Designing a minibinder against a DUF3800 domain-containing protein

The target is a DUF3800 domain-containing protein from Actinomycetes.

Target sequence: MLMAYVDESGDTGLSVGSSHTYTLGVVLIDVDRWNDAFDEMISFRRRLRDTFGVPMRAEIKANYLLRNSGPFRDLGLSPAQRRIIFRAHLRELPRLPSRAFAVVVDKRSRRATSNSEIFDLGWETVLQRLERTSTYEKCSFMITHDEGENDAVRRWVRRARRHLTAGSAFGTGPILGAAPRLVDDPIARRSDQSYFIQMADLVAYAGFRSVISPGPTIAAVCPPSTWSEIGSATHTAVAKLRPRAAPGIVLR

Starting binder sequence: GLYEAIKAVLRSLEREVKYSPELQELVERLEKPIRKIESGNVTKKEMDKFAGLANNSDDHLHDAQERR

Computed backbone of the complex, before any changes:
Amino acid sequence: MLMAYVDESGDTGLSVGSSHTYTLGVVLIDVDRWNDAFDEMISFRRRLRDTFGVPMRAEIKANYLLRNSGPFRDLGLSPAQRRIIFRAHLRELPRLPSRAFAVVVDKRSRRATSNSEIFDLGWETVLQRLERTSTYEKCSFMITHDEGENDAVRRWVRRARRHLTAGSAFGTGPILGAAPRLVDDPIARRSDQSYFIQMADLVAYAGFRSVISPGPTIAAVCPPSTWSEIGSATHTAVAKLRPRAAPGIVLR
Amino acid sequence: GLYEAIKAVLRSLEREVKYSPELQELVERLEKPIRKIESGNVTKKEMDKFAGLANNSDDHLHDAQERR
């Protein structure tokens, strides 16, 4: 069974203050290897503590690294050091081991009329790709996500078991189907209590920045090339390689 | 930290509004987070929301500057 840890970057908003994208970052862990992945994650966090002074219980999020905020406020870390920490998280993904991908809904290329249209497209796409992955691997999957839109995510997961518009891997259009390999309701987790949700946050942000180039301040910590640091953990099967999207990015 | 980052984005927006008047709404939206943080009565969830607004505003500022 696969556990999919999902977190978002950006928002579903359509107002002037809204992000250009709604991005869902996904980290996949084989449940049978979960304890080994967690032990490696603990070892990694100990190395961060010993090298940079990051407490083991400190929540690591893209925004904290970018803006030197939250637990990072008083650690005295330069932008270059925070970039190293960001990059190190993505480089850790193959060592867990894990796989990662992101769904990026680009609002600039759409004429969406409601926030729910953006949310629905993001989650539908994630579920389609997870069902396809689980089908090829002859296993089931479960969703763990960052606490927030718990009711909306639960409704989508319950709907998807019976009714999921399936896209083709080759872009031939939607196919009406279901997600029979999706098990149970999604698990809402607090990001400060889950290292793997924190990983999904960084994956989502790096995926976002692979599509939306940042200004200089953000680029000092998370340049567009950060996505490539995922390396061999990149789940390339989620999307056909496209000129405007890196491997492992599902651009919508 | 975040307070200084929000103020820096706001100052940059204020300078850009004379070239891109559409940014005025973002200037107005960022003033509330600053006052809320200055009050000392702000939750972690509110701080996360304010960080998101600052990042979004920075991207809109960058786009406006690229169009000039």

All structures and binding outcomes here are computed predictions, not measurements.

In what direction, if any, would the binder mutations D48I and A54G move predicted binding? Sharply downward. Both sit in helix 3, where D48 forms a salt bridge with target K61 and A54 grazes target R67. Isoleucine cannot pair with a charge, and glycine tends to loosen a helix, so either could be responsible. The variant cannot be placed reliably on the target. The starting design remains the template, the best design so far and the one on which the next trial is built.

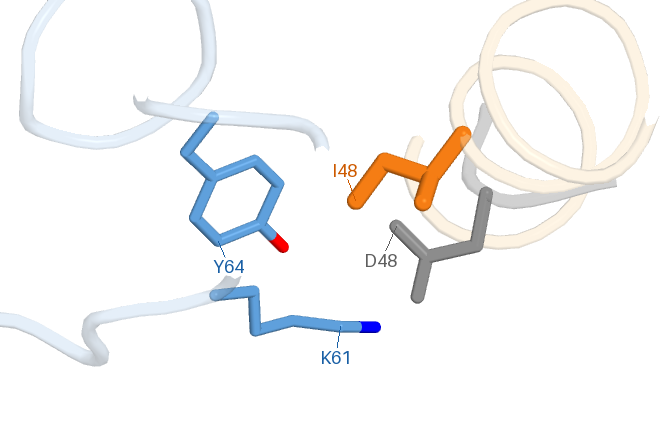
D48I is laid onto the template's pose near target K61 and Y64, with the old side chain gray, the new one orange and target residues blue. Throughout, dashed lines are the polar contacts of just the one model drawn; the discussion ignores those that don't recur across predictions.

Is it true that N55T would leave binding unaffected? No, predicted binding rises. In helix 3, N55 hydrogen-bonds to target N63 and R67, while threonine keeps only the bond to R67. Elsewhere, binder H60 settles against target H20, and binder D58 loses its salt bridge to target R67. The compact threonine may fit better, though the contacts do not clearly explain the gain. N55T joins the template.

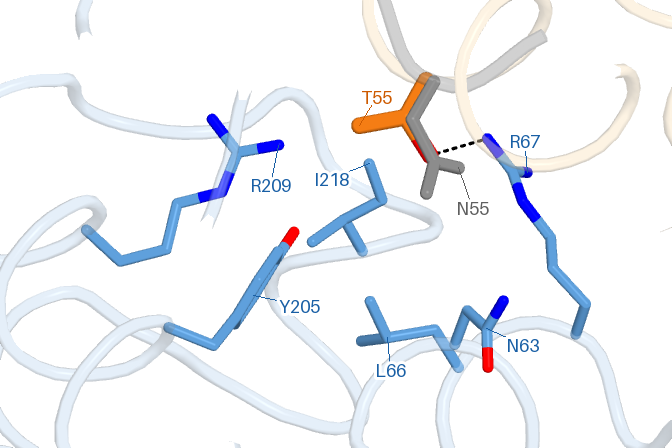
N55T is shown with target N63, R67, Y205, R209 and I218.

If we swap in H62Y, does the binder hold onto the target any differently? Not really; the prediction is about the same. H62 in helix 3 rests against target G215, and the larger tyrosine ring also reaches target P214 and P216. The broader contact appears to add little, and the template keeps H62.

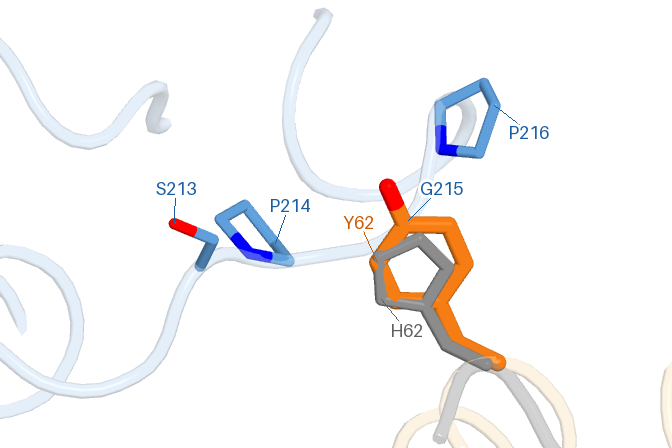
H62Y is shown with target S213, P214, G215 and P216.

Do D48L and D59E together reduce binding? Yes, predicted binding falls steeply, and no dependable bound structure emerges. Both are in helix 3. In this template D48 only brushes target N63 and Y64, while D59 forms a salt bridge with target R209. Leucine removes a charge, and the longer glutamate may misplace one, but this trial cannot separate the effects. Neither is kept.

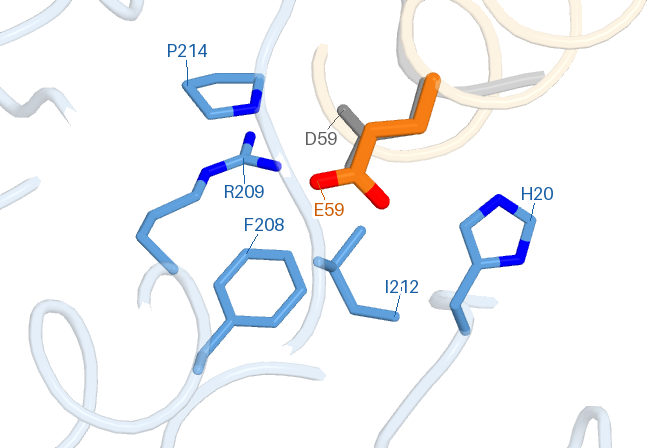
D59E is laid onto the template's pose near target H20, F208, R209 and I212.

If you tried D59N, what would you anticipate for binding? A large predicted decline, with the binder's placement left uncertain. Asparagine is close to aspartate in size but is neutral, so it cannot make the salt bridge from helix 3 to target R209. This suggests that the charge itself matters. The template keeps D59.

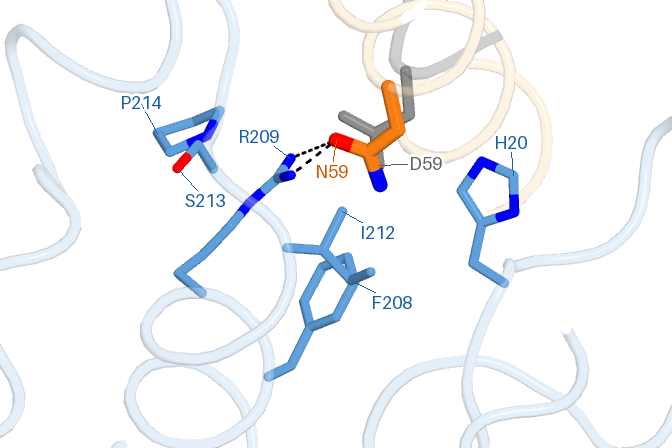
D59N is shown with target H20, F208, R209, I212 and S213.

Which way, if at all, would G1W with D58F move binding? Far downward in the prediction. G1, at the binder's N-terminus, grazes target R67 and N68, and D58 in helix 3 lightly touches target G215 and I218. Large aromatic rings may be hard to accommodate at either site, but without a trustworthy bound structure the cause stays open. Both mutations are dropped.

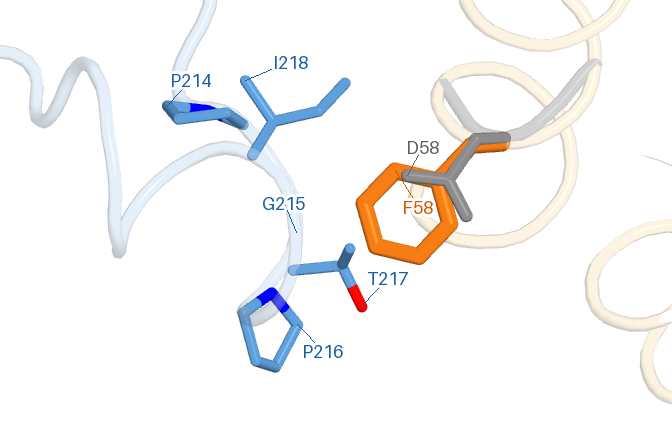
D58F is laid onto the template's pose beside target P214 through I218.

Is it true that D58E would make no difference to binding? No, modelled binding rises. Where aspartate only skims target G215 and I218, glutamate forms a salt bridge with target R67 and lies against I218. Its extra methylene probably carries the charge far enough from helix 3 to meet the arginine, while offering some nonpolar surface to the isoleucine. The template now carries N55T and D58E.

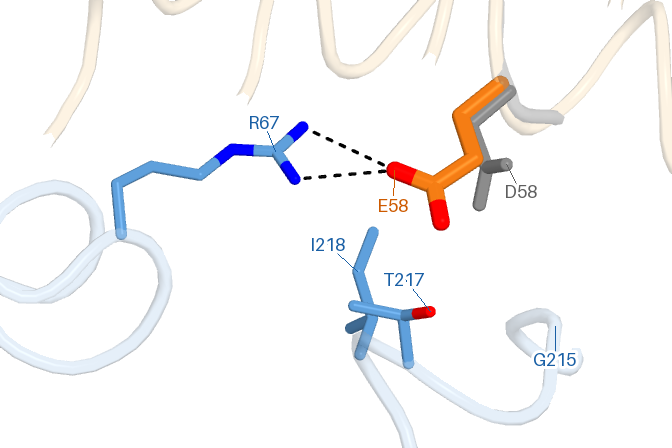
D58E is shown with target R67, G215, T217 and I218.

If we swap in G52K and E66K, does the binder hold on any differently? Yes, it is predicted to lose much of its hold. Neither helix 3 position has a lasting contact with the target before or after. Yet binder A51, E58 and H62 lose their packing against target N63, I218 and G215, respectively, which hints that the helix sits differently. The template is unchanged.

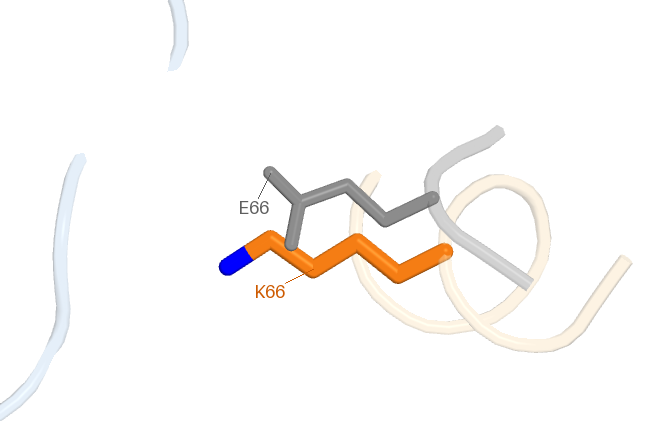
E66K is shown with no target residue close enough to draw.

Do A8R and E25V together reduce binding? No, they increase it in the prediction. In helix 2, V25 leans on target V16 as E25 does, and a nonpolar side chain plausibly suits that partner better. In helix 1, A8 has no stable target contact, while R8 comes near target R67, a normally unfavorable meeting of like charges. Binder H60 gains packing against target V16, and binder L53 loses it against target G17. Neither mutation can be credited alone, and both enter the template.

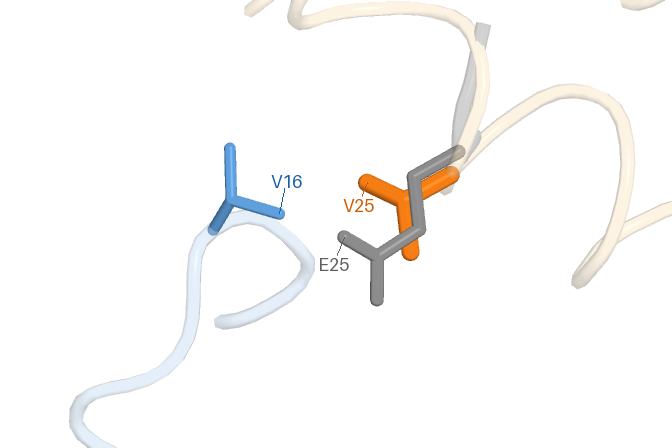
E25V is shown with target V16.

If you tried G52K by itself, what would you anticipate? A large decline in predicted binding. Neither glycine nor lysine engages the target steadily here, but binder E58 again slips off target I218. Binder K44 moves away from the like charge of target K61, and binder H60 meets target H20, without rescuing the design. Added bulk or charge may disturb how helix 3 sits, and could account for the earlier loss alongside E66K. G52 stays.

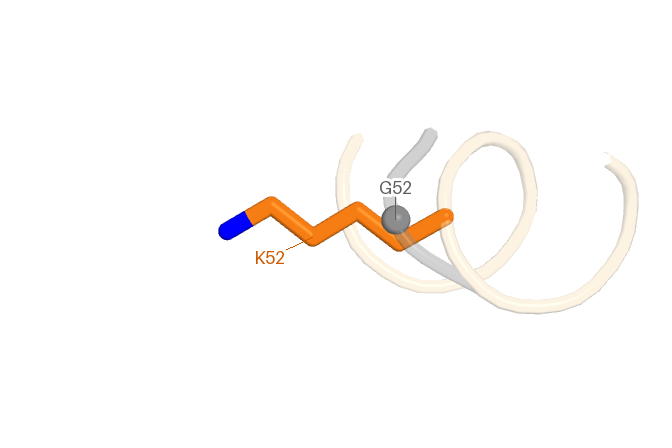
G52K is shown with no target residue near enough to include.

In what direction, if any, would G1S with A51G move predicted binding? Downward. At the N-terminus, serine grazes target R67 and N68 just as glycine does. In helix 3, losing the A51 methyl group turns packing against target N63 into a faint touch. That loss, or a more flexible helix, could explain the decline, but G1S may contribute too. Neither is kept.

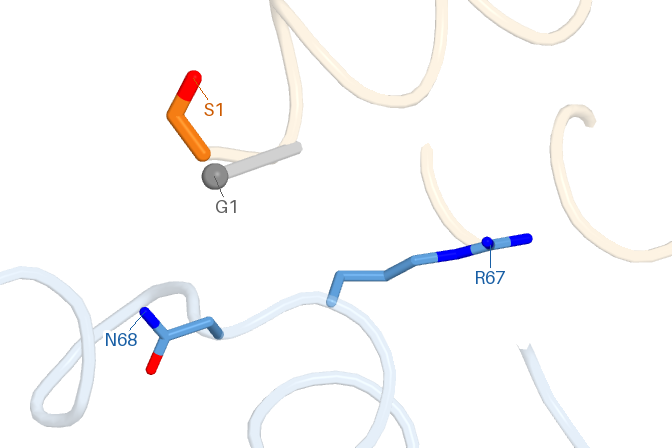
G1S is shown with target R67 and N68.

Is it true that G1D with H62T would leave binding unaffected? No, it is expected to drop. The terminal residue still only brushes target R67 and N68, while threonine in helix 3 gives up the contact H62 makes with target G215. Binder A5 and H60 gain contacts with target R67 and H20, respectively, to no net benefit. Since tyrosine is tolerated at 62, a ring may be useful there, although G1D clouds the comparison. The template stands.

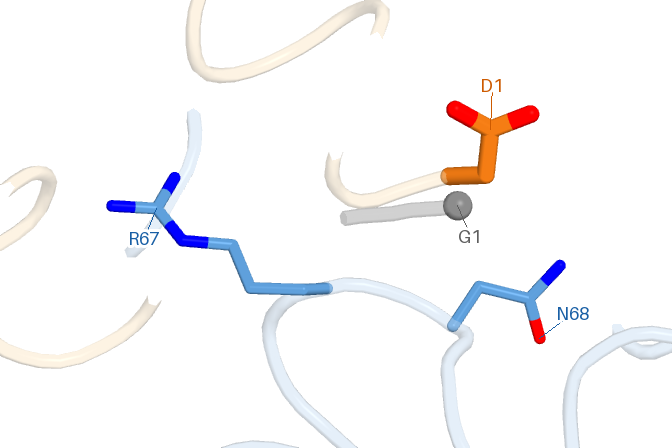
G1D is shown with target R67 and N68.

If we swap in D59Q, does the binder's hold change? Yes, its predicted hold weakens. The salt bridge from helix 3 to target R209 becomes a hydrogen bond. Glutamine also touches target I212 and bonds to the backbone of target S213, while binder E58 leaves target I218. The new neutral contacts seem unable to replace the charge pair, so D59 stays.

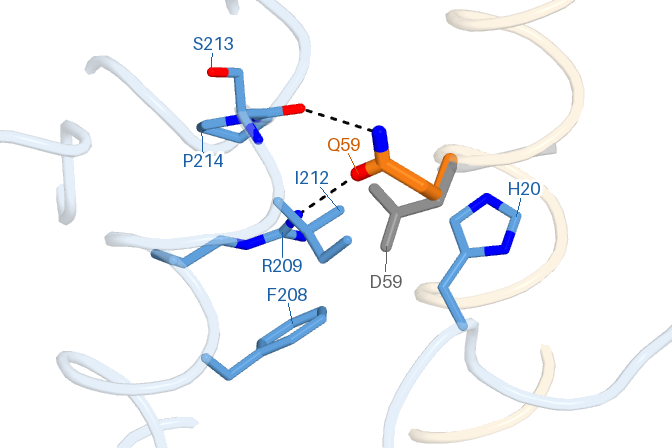
D59Q is shown with target H20, R209, I212 and S213.

Does E14K reduce binding? No, predicted binding holds about level. This helix 1 position makes no persistent target contact with either side chain, which may be why it tolerates a reversed charge. Binder H60 loses its packing against target V16 at little apparent cost. With no clear gain, the template keeps E14.

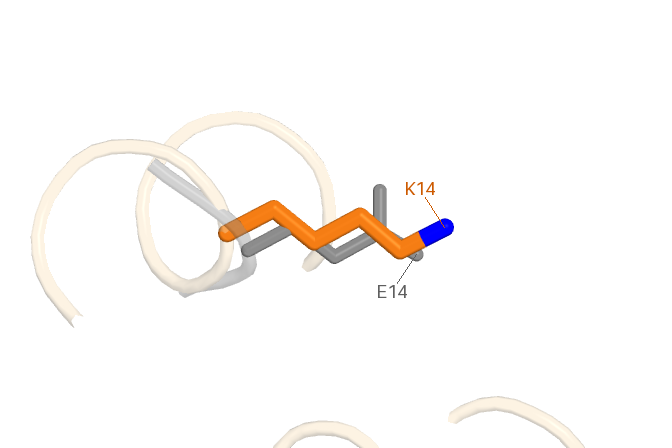
E14K is shown with no target residue close enough to draw.

If you tried P33A, what outcome would you anticipate? A decline in computed binding. Neither residue at this helix 2 position has a steady partner on the target, yet binder E58 and H62 lose their packing against target I218 and G215. Alanine usually suits a helix better, but proline may shape this fold in a way that positions helix 3. P33 is retained.

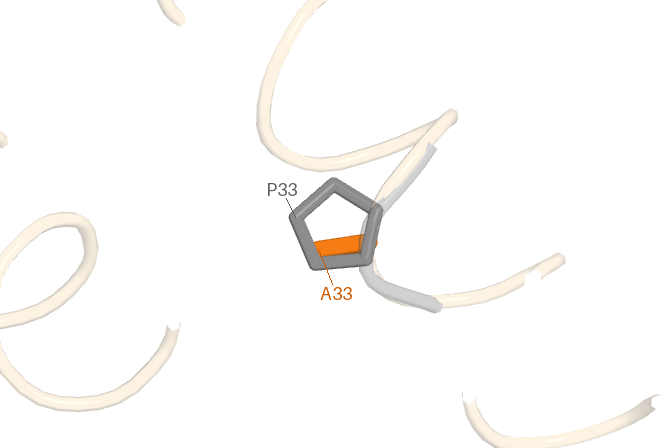
P33A is shown with no target residue near enough to include.

Which way, if at all, would G1Q move predicted binding? Steeply downward. The terminal glycine only skims target R67 and N68, whereas glutamine rests against N68. Binder H60 gains contact with target H20, and binder E58 loses it with target I218. A side chain here might disturb the nearby interface, but these small shifts do not explain so large a fall. G1 stays.

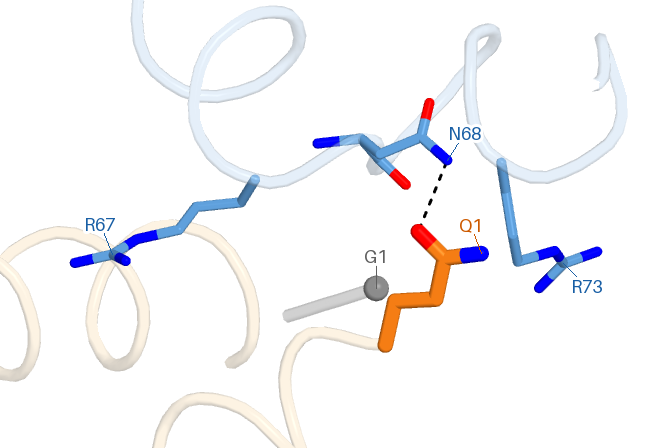
G1Q is shown with target R67, N68 and R73.

Is it true that L2Y would leave binding as it is? No, predicted binding drops. L2 in helix 1 lightly touches target R67 and S69, while tyrosine presses against both and against target N63 and Y64. Binder A5 also meets target R67, but binder A51 loses its packing against target N63. The ring may gain its contacts at the expense of helix 3. The template keeps L2.

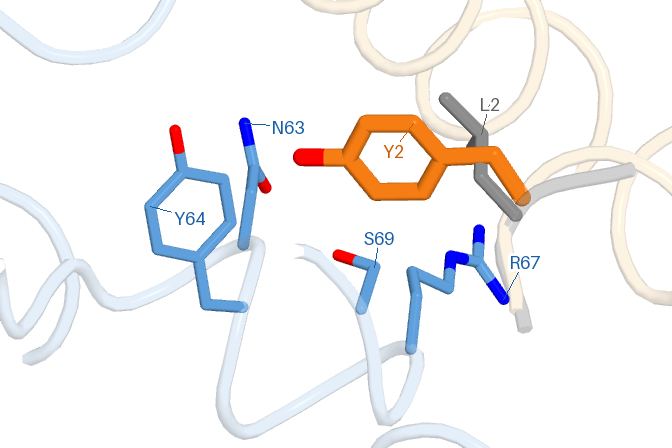
L2Y is shown with target N63, Y64, R67 and S69.

The best design overall carries A8R, E25V, N55T and D58E. It is predicted to bind far better than the starting design, and its interface is modelled with confidence.

Final binder sequence: GLYEAIKRVLRSLEREVKYSPELQVLVERLEKPIRKIESGNVTKKEMDKFAGLATNSEDHLHDAQERR

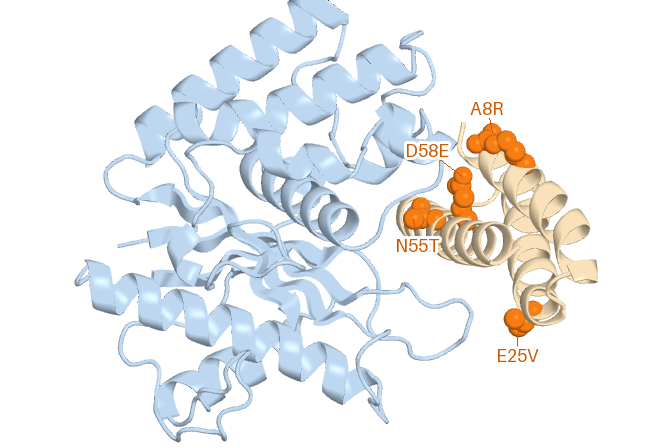
The final complex is shown with the target pale blue, the binder pale orange and the side chains from A8R, E25V, N55T and D58E as orange spheres.

The predictions favor a binder whose helix 3 meets the target's positive charges with acids of suitable length: D48 for target K61, E58 for target R67 and D59 for target R209. Single mutations support this at 58 and 59, while 48 is tested only in pairs. Threonine is preferred to asparagine at 55, beside target R67. Binder K44 pairs with target E59, and binder N56, H60 and D63 hydrogen-bond to the target's stretch from D11 to H20, though no trial varies these residues.

Around those polar contacts, the predictions favor modest packing: binder A51 against target N63, a ring at 62 against target G215, and binder V25 and L26 against target V16, with the benefit of V25 inseparable from that of R8. In the binder, they disfavor neutralizing D59, putting lysine at 52, exchanging P33 for alanine, and adding bulk at positions 1 and 2, even when the larger side chain touches more of the target.